Student: The target is a KH domain-containing protein from Limosilactobacillus, with this sequence: MTEPDTKALIKALVAPLVRQPDKIRIAESDQGKFHRFKLTVDRRDVGRIIGRQGHVVSALRTVIEGSRSRQSHQKKIRFTVHDYRH

The starting minibinder has this sequence: SRAERELRRLLRLAIAGLSKEELRRLERRVREAAEAAGRVGDPIARHLKEIAAFFARELAKFP

The predicted pose of the binder on its target:
């Protein structure tokens, strides 16, 4: 799956989970050993994306990062969420 | 709905390169996340259940 497909996948997974899907932003970086995608959502939606004990973000990471086989020649995907505490 | 069809299209493309074992692991982890969300009444549980069900159907297509 190419990078444009990964952004579309992230948006499709996240949009139904948030109150303000128009504020979804995805920053992409291909530096280092990972192909990185950083999700930003409205501040009040972050809790929905993280979920209790991180279960929601863990499931999102599983789907997004698991979309690229470990045997692929492409870099592994790293998915992170902007949590506004940093 | 149109949004659901687009998600399924993207999910199918995303998992096309996975082995049966990789897809089985992915389905299990999403299903477990859906169950955890359901225990606390989080509406994401329905969304995650639908994704897990889709992965389970794709998994059944392997020999």
């Amino acid at each position: 799956m190419t990078e444009p497909d990964t952004k579309a996948l992230i948006k499709a997974l996240v949009a139904p989970l948030v109150r303000q899907p128009d504020k979804i932003r995805i920053a992409e970086s291909d530096q280092g050993k990972f192909h990185r995608f950083k999700l930003t959502v409205d501040r009040r939606d972050v809790g929905r994306i993280i979920g209790r004990q991180g279960h929601v973000v863990s499931a999102l990471r599983t789907v997004i990062e698991g979309s690229r086989s470990r045997q692929s020649h492409q870099k592994k995907i790293r998915f992170t969420v902007h949590d506004y505490r940093h | 709905s149109r949004a659901e069809r687009e998600l399924r299209r993207l999910l199918r493309l995303a998992i096309a390169g996975l082995s049966k074992e990789e897809l089985r692991r992915l389905e299990r982890r999403v299903r477990e996340a859906a169950e955890a969300a359901g225990r606390v009444g989080d509406p994401i549980a329905r969304h995650l259940k639908e994704i897990a069900a889709f992965f389970a159907r794709e998994l059944a297509k392997f020999p």

What does the site offer?

Tutor: The target's helices present nonpolar residues, including L9, L13, P16, L17, V56, A59 and V63. Its loops add P4 and polar residues such as R52, S69 and R70. The starting binder has three helices and no reliable placement on the target. Every structure and binding effect here comes from computation, not experiment.

Student: Is the binder worse after L11->F + L26->K + A36->L than at the start?

Tutor: Yes, it is predicted to bind worse, so the starting design stays. The mutations enlarge nonpolar side chains in helices 1 and 2 and add a charge to helix 2. Neither design docks convincingly, so contacts cannot explain the drop.

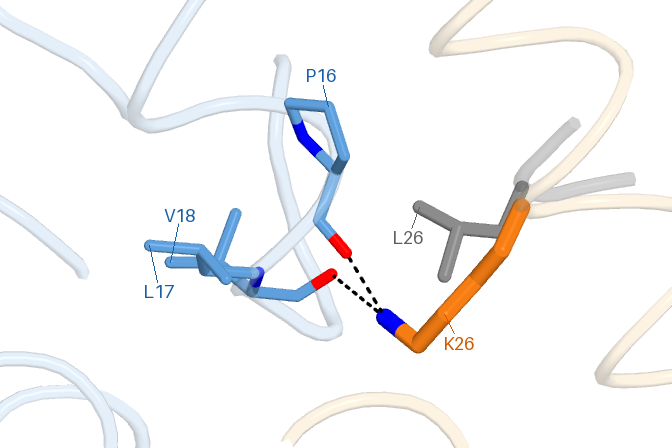
L26->K is shown with the old binder laid onto the new pose, the old side chain gray, the new one orange, and target P16, L17 and V18 blue. Throughout, dashed lines are the polar contacts of just the one model drawn; the text counts only contacts that most of the models share.

Student: Would L11->E + L26->F + I51->L bind better or worse than the start?

Tutor: Worse, by prediction, so it is set aside. Helix 1 gains an acid, helix 2 a ring and helix 3 a differently branched side chain, but the placement remains too uncertain to interpret.

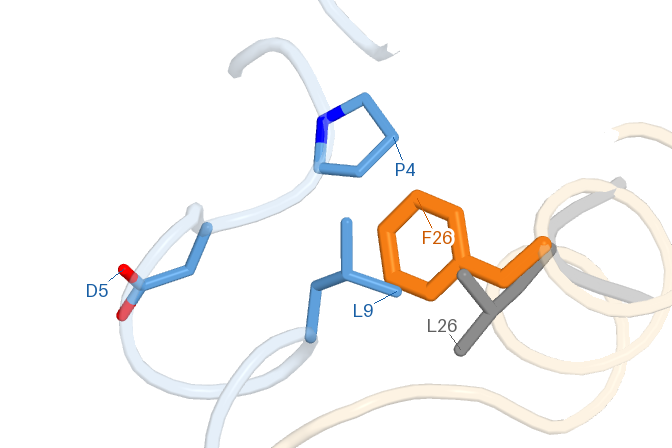
L26->F appears near target P4, D5 and L9, with the old binder laid onto the new pose.

Student: Does L13->R in the binder improve affinity?

Tutor: Yes, predicted affinity improves, making this the best design so far. The binder now has a credible pose, with R13 in helix 1 grazing target E3 and P4. Arginine may suit that acidic neighborhood better than leucine, though the contact is light.

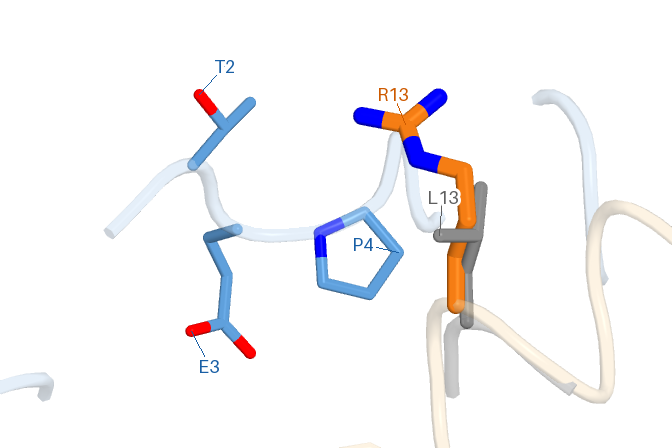
L13->R is shown beside target T2, E3 and P4.

Student: I need something at least as good as the best design so far. Does adding A14->D clear that bar?

Tutor: No, its predicted binding falls far short. In helix 1, A14 rests against target P4; with aspartate, the pose becomes unreliable. A charged group probably fits poorly against that nonpolar ring.

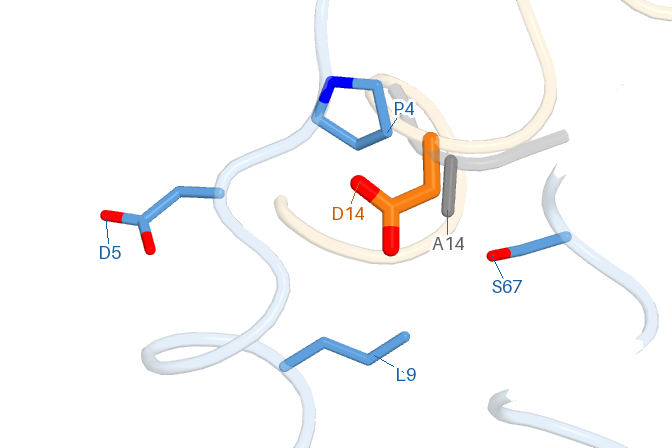
A14->D is shown with target P4, D5, L9 and S67.

Student: Is the binder worse after G17->T + V40->Q + I51->N?

Tutor: Yes, modelled binding is worse. Beforehand, binder G17 and I51 lightly touch target S69 and L13 respectively, while V40 lies against target R52 and hydrogen-bonds to it through the binder backbone. The variant has no dependable pose, and no single mutation can be blamed.

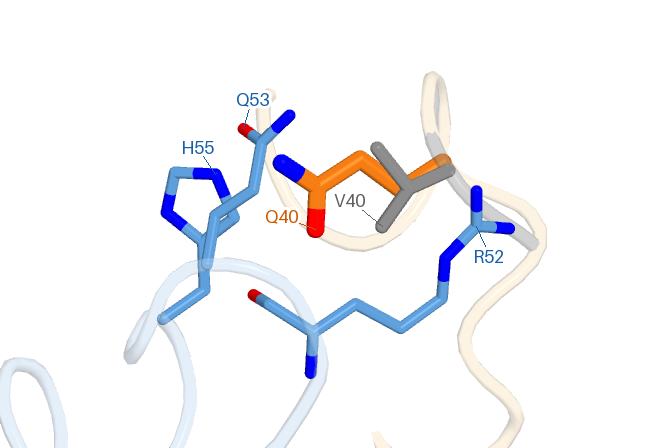
V40->Q appears near target R52, Q53 and H55, with the variant laid onto the earlier pose.

Student: Would L7->F + L18->N + I44->V bind better or worse?

Tutor: Worse than the best design so far, the prediction says. Binder L7 meets target A12 and L13, loop residue L18 meets target S69, and I44 meets target L17 and V56. Changing their size or polarity together may disturb that fit, and the docking becomes uncertain.

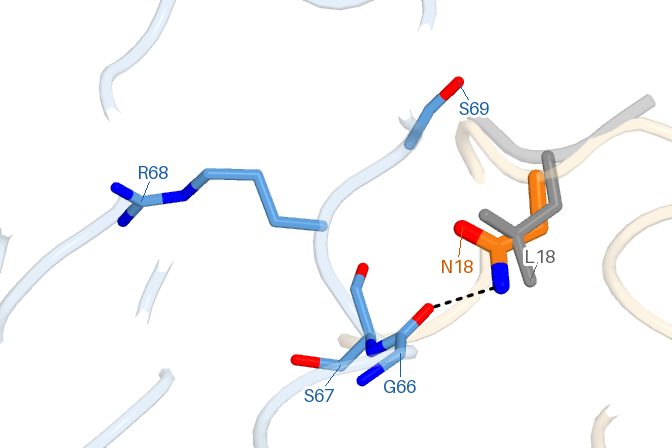
L18->N is shown with target G66, S67, R68 and S69.

Student: Does R13->N + E22->L + A33->L improve affinity?

Tutor: No, computed affinity drops, and no clear pose remains. The binder gives up its arginine near target E3, loses the glutamate that hydrogen-bonds to target S69 and the R70 backbone, and adds bulk facing target A59. Any of these could contribute.

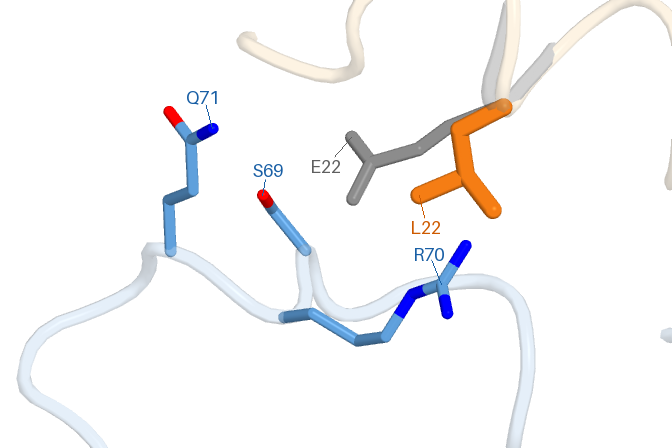
E22->L appears near target S69, R70 and Q71, with the variant laid onto the earlier pose.

Student: Does V40->Q alone at least match the best design so far?

Tutor: Yes, it about matches it in predicted binding, but is not kept. At the end of helix 2, glutamine leans on target H55 instead of R52, while binder R13 gains a salt bridge to target D5. The earlier loss involving V40->Q therefore probably reflects G17->T, I51->N or the combination.

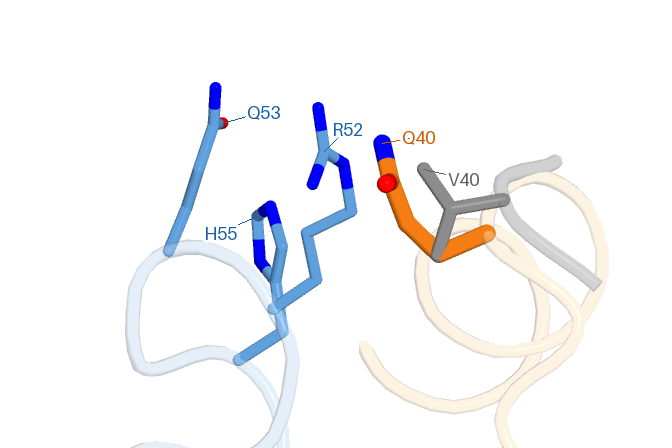
V40->Q is shown with target R52, Q53 and H55.

Student: Is the binder worse after V30->A + V40->T + L48->R?

Tutor: Yes, it is expected to bind far worse, with no trustworthy pose. Beforehand, binder V30 grazes target T62 and V63, V40 meets target R52, and L48 covers target A59. Burying arginine there could be costly, but its effect is not isolated.

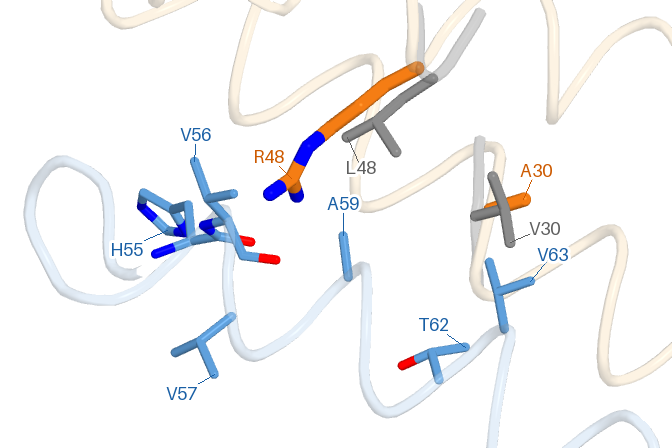
L48->R and V30->A appear near target V56, A59, T62 and V63, with the variant laid onto the earlier pose.

Student: Would A33->S bind better or worse?

Tutor: Better, by prediction, and it is carried forward alongside R13. Serine in helix 2 sits against target A59, as alanine does. The gains lie elsewhere: binder R13 forms a salt bridge with target D5, A14 reaches target M1, and D42 hydrogen-bonds to the target's R52 backbone. A small shift in seating may be responsible.

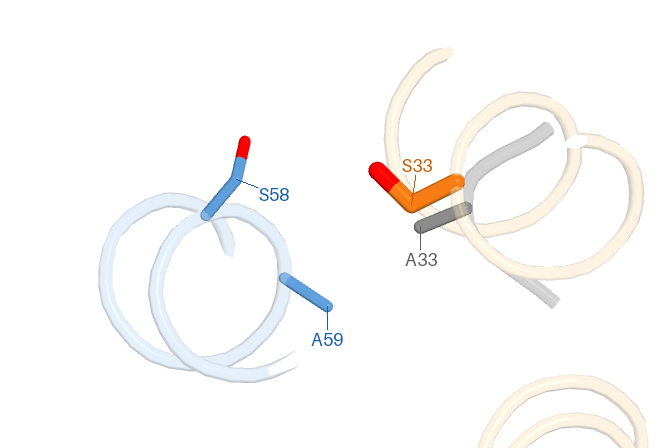
A33->S is shown beside target S58 and A59.

Student: Does R29->T improve the affinity of this new design?

Tutor: No, predicted affinity drops sharply. Either residue in helix 2 contacts target T62, and binder H47 even gains contacts with target L13 and P16. The contacts do not explain this loss.

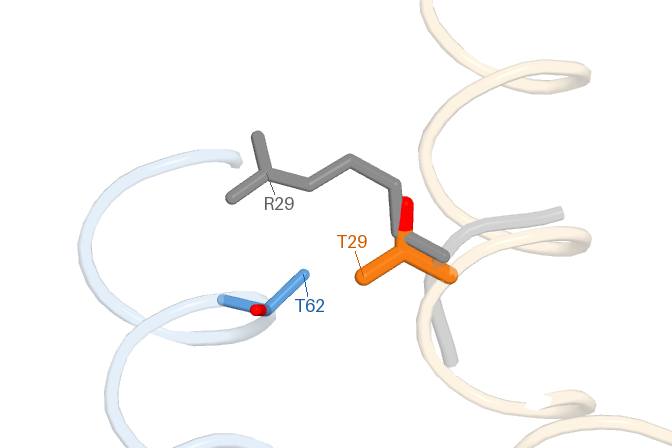
R29->T is shown beside target T62.

Student: Does E22->L alone hold up against the best design so far?

Tutor: No, it falls far short in modelled binding. The helix 2 glutamate hydrogen-bonds to target S69 and the R70 backbone. Leucine's side chain can do neither, and the pose becomes unreliable, suggesting that these bonds anchor the binder.

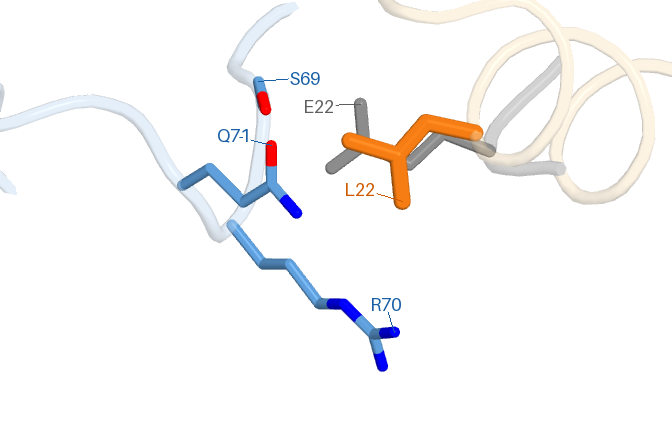
E22->L is shown with target S69, R70 and Q71.

Student: Is the binder worse after V30->Y?

Tutor: Yes, predicted binding is far worse. Valine in helix 2 only brushes target T62 and V63, yet tyrosine leaves no convincing placement. There is probably too little room for a ring, since light contact need not mean spare space.

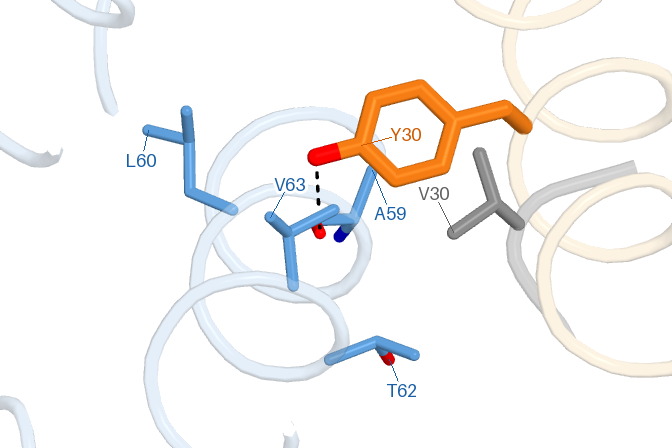
V30->Y is shown with target A59, L60, T62 and V63.

Student: Would D42->H bind better or worse?

Tutor: Worse, as computed. This binder loop residue trades a hydrogen bond to the target's R52 backbone for contact with target V56. Binder V40 also loses its bond to R52, while A36 and F55 lose touch with target H55 and V63 respectively. Aspartate seems to help seat the surrounding interface.

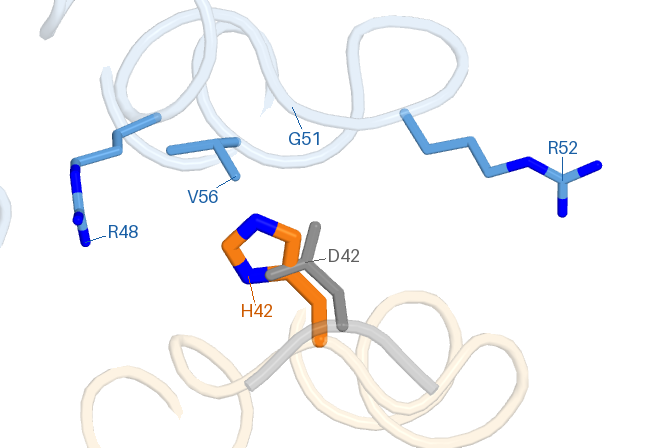
D42->H is shown with target R48, G51, R52 and V56.

Student: Does H47->Y improve affinity?

Tutor: Yes, predicted affinity improves greatly, giving a new best design so far. Histidine in helix 3 only skims target L13 and L17. Tyrosine hydrogen-bonds to that L13's backbone and lies against target P16 and L17, while binder D42 gains packing against target R52. The longer side chain plausibly lets its ring cover nonpolar surface while its hydroxyl reaches the backbone.

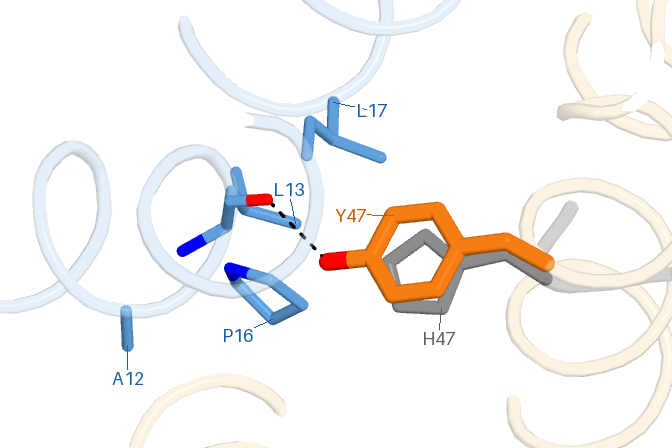
H47->Y is shown with target A12, L13, P16 and L17.

Student: With that as the bar, does S33->N clear it?

Tutor: Yes, expected binding is about equal, though serine stays. Asparagine keeps the contact with target A59 and adds target S58, without evident benefit. The position seems to tolerate a modestly larger polar group.

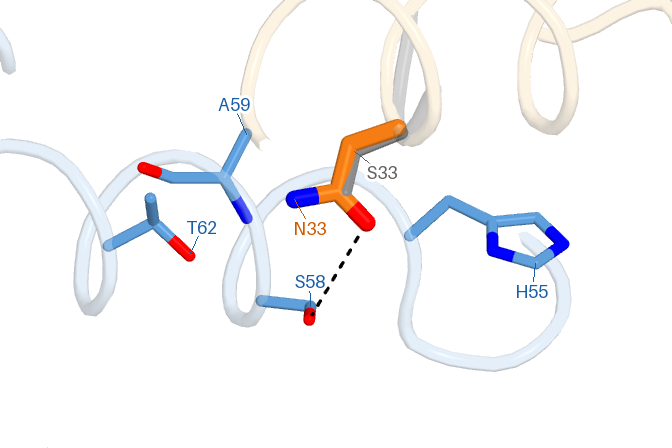
S33->N is shown with target H55, S58, A59 and T62.

Student: Is the binder worse after A16->P + G17->A + I44->A?

Tutor: No, it is predicted to bind better, and all three are kept. In helix 1, position 16 has no consistent target contact either way, while position 17 goes from grazing target S69 to bonding with it through the binder backbone. In helix 3, A44 touches target L17 and V56 more lightly than isoleucine does.

Elsewhere, binder A3, E6 and L26 gain contacts with target P16, A12 and G66 respectively, while binder R13 and A14 lose theirs with target D5 and M1. The binder appears to settle differently, but no one mutation can take the credit.

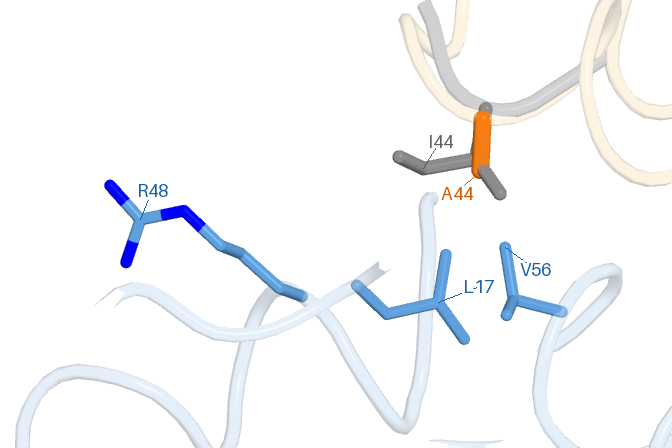
I44->A is shown with target L17, R48 and V56.

Student: Would L7->V bind better or worse than that design?

Tutor: Neither; modelled binding is about the same, so leucine stays. Both side chains in helix 1 nestle against target A12 and L13, and binder L11 gains contact with target V63. Either branched nonpolar residue seems adequate.

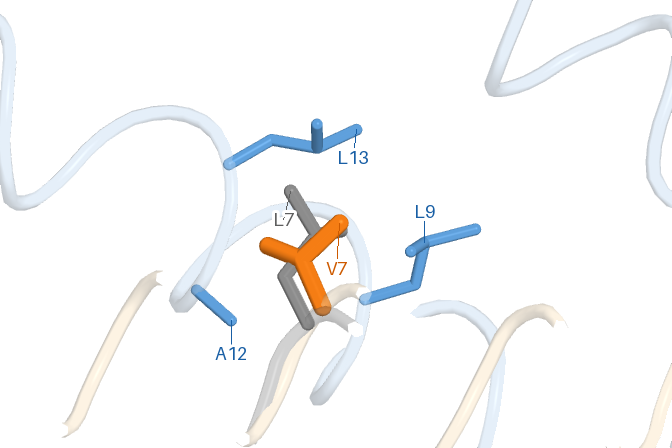
L7->V is shown with target L9, A12 and L13.

Student: Does G41->E improve affinity?

Tutor: No, predicted affinity is steady, and glycine stays. Its backbone in the binder loop hydrogen-bonds to target R52, whereas glutamate only grazes that arginine. Charge attraction might offset the lost bond, but no salt bridge appears.

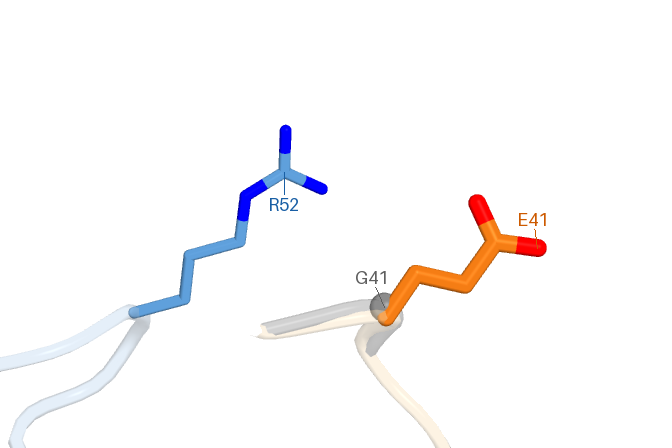
G41->E is shown beside target R52.

Student: Which design is best overall?

Tutor: The one carrying L13->R + A16->P + G17->A + A33->S + I44->A + H47->Y. It has a confidently modelled interface and is predicted to bind far better than the start. Its sequence is: SRAERELRRLLRRAIPALSKEELRRLERRVRESAEAAGRVGDPAARYLKEIAAFFARELAKFP

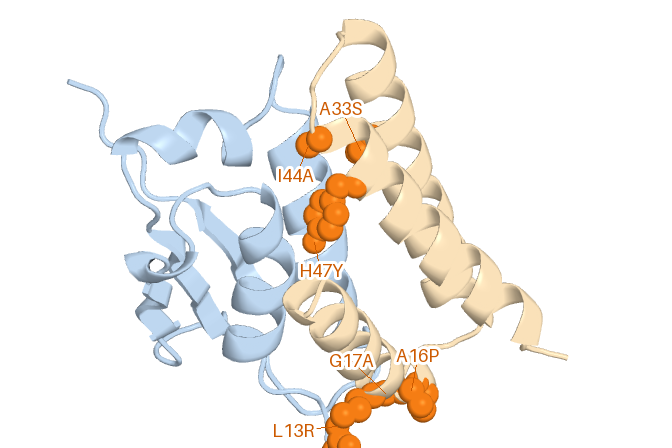
The final complex shows the target in pale blue and the binder in pale orange, with side chains that differ from the start as orange spheres.

Student: What does this target want from a binder?

Tutor: The predictions favor nonpolar packing bordered by hydrogen bonds. Binder L7, L10, L11 and A14 cover the target patch around P4, L9, A12 and L13, while binder L48 and F55 cover target V56, A59 and V63. Tyrosine at binder position 47 combines packing with a bond to the target backbone. At the edges, the predictions favor binder E22 facing target S69 and R70, and binder D42 facing target R52. They also favor arginine at 13 and 29, though the contacts say less about why, and a compact polar residue at 33.

They tolerate valine at 7, glutamine at 40 and glutamate at 41. They argue against aspartate at 14, a bulky ring at 30, threonine at 29, and giving up the hydrogen-bonding acids at 22 and 42.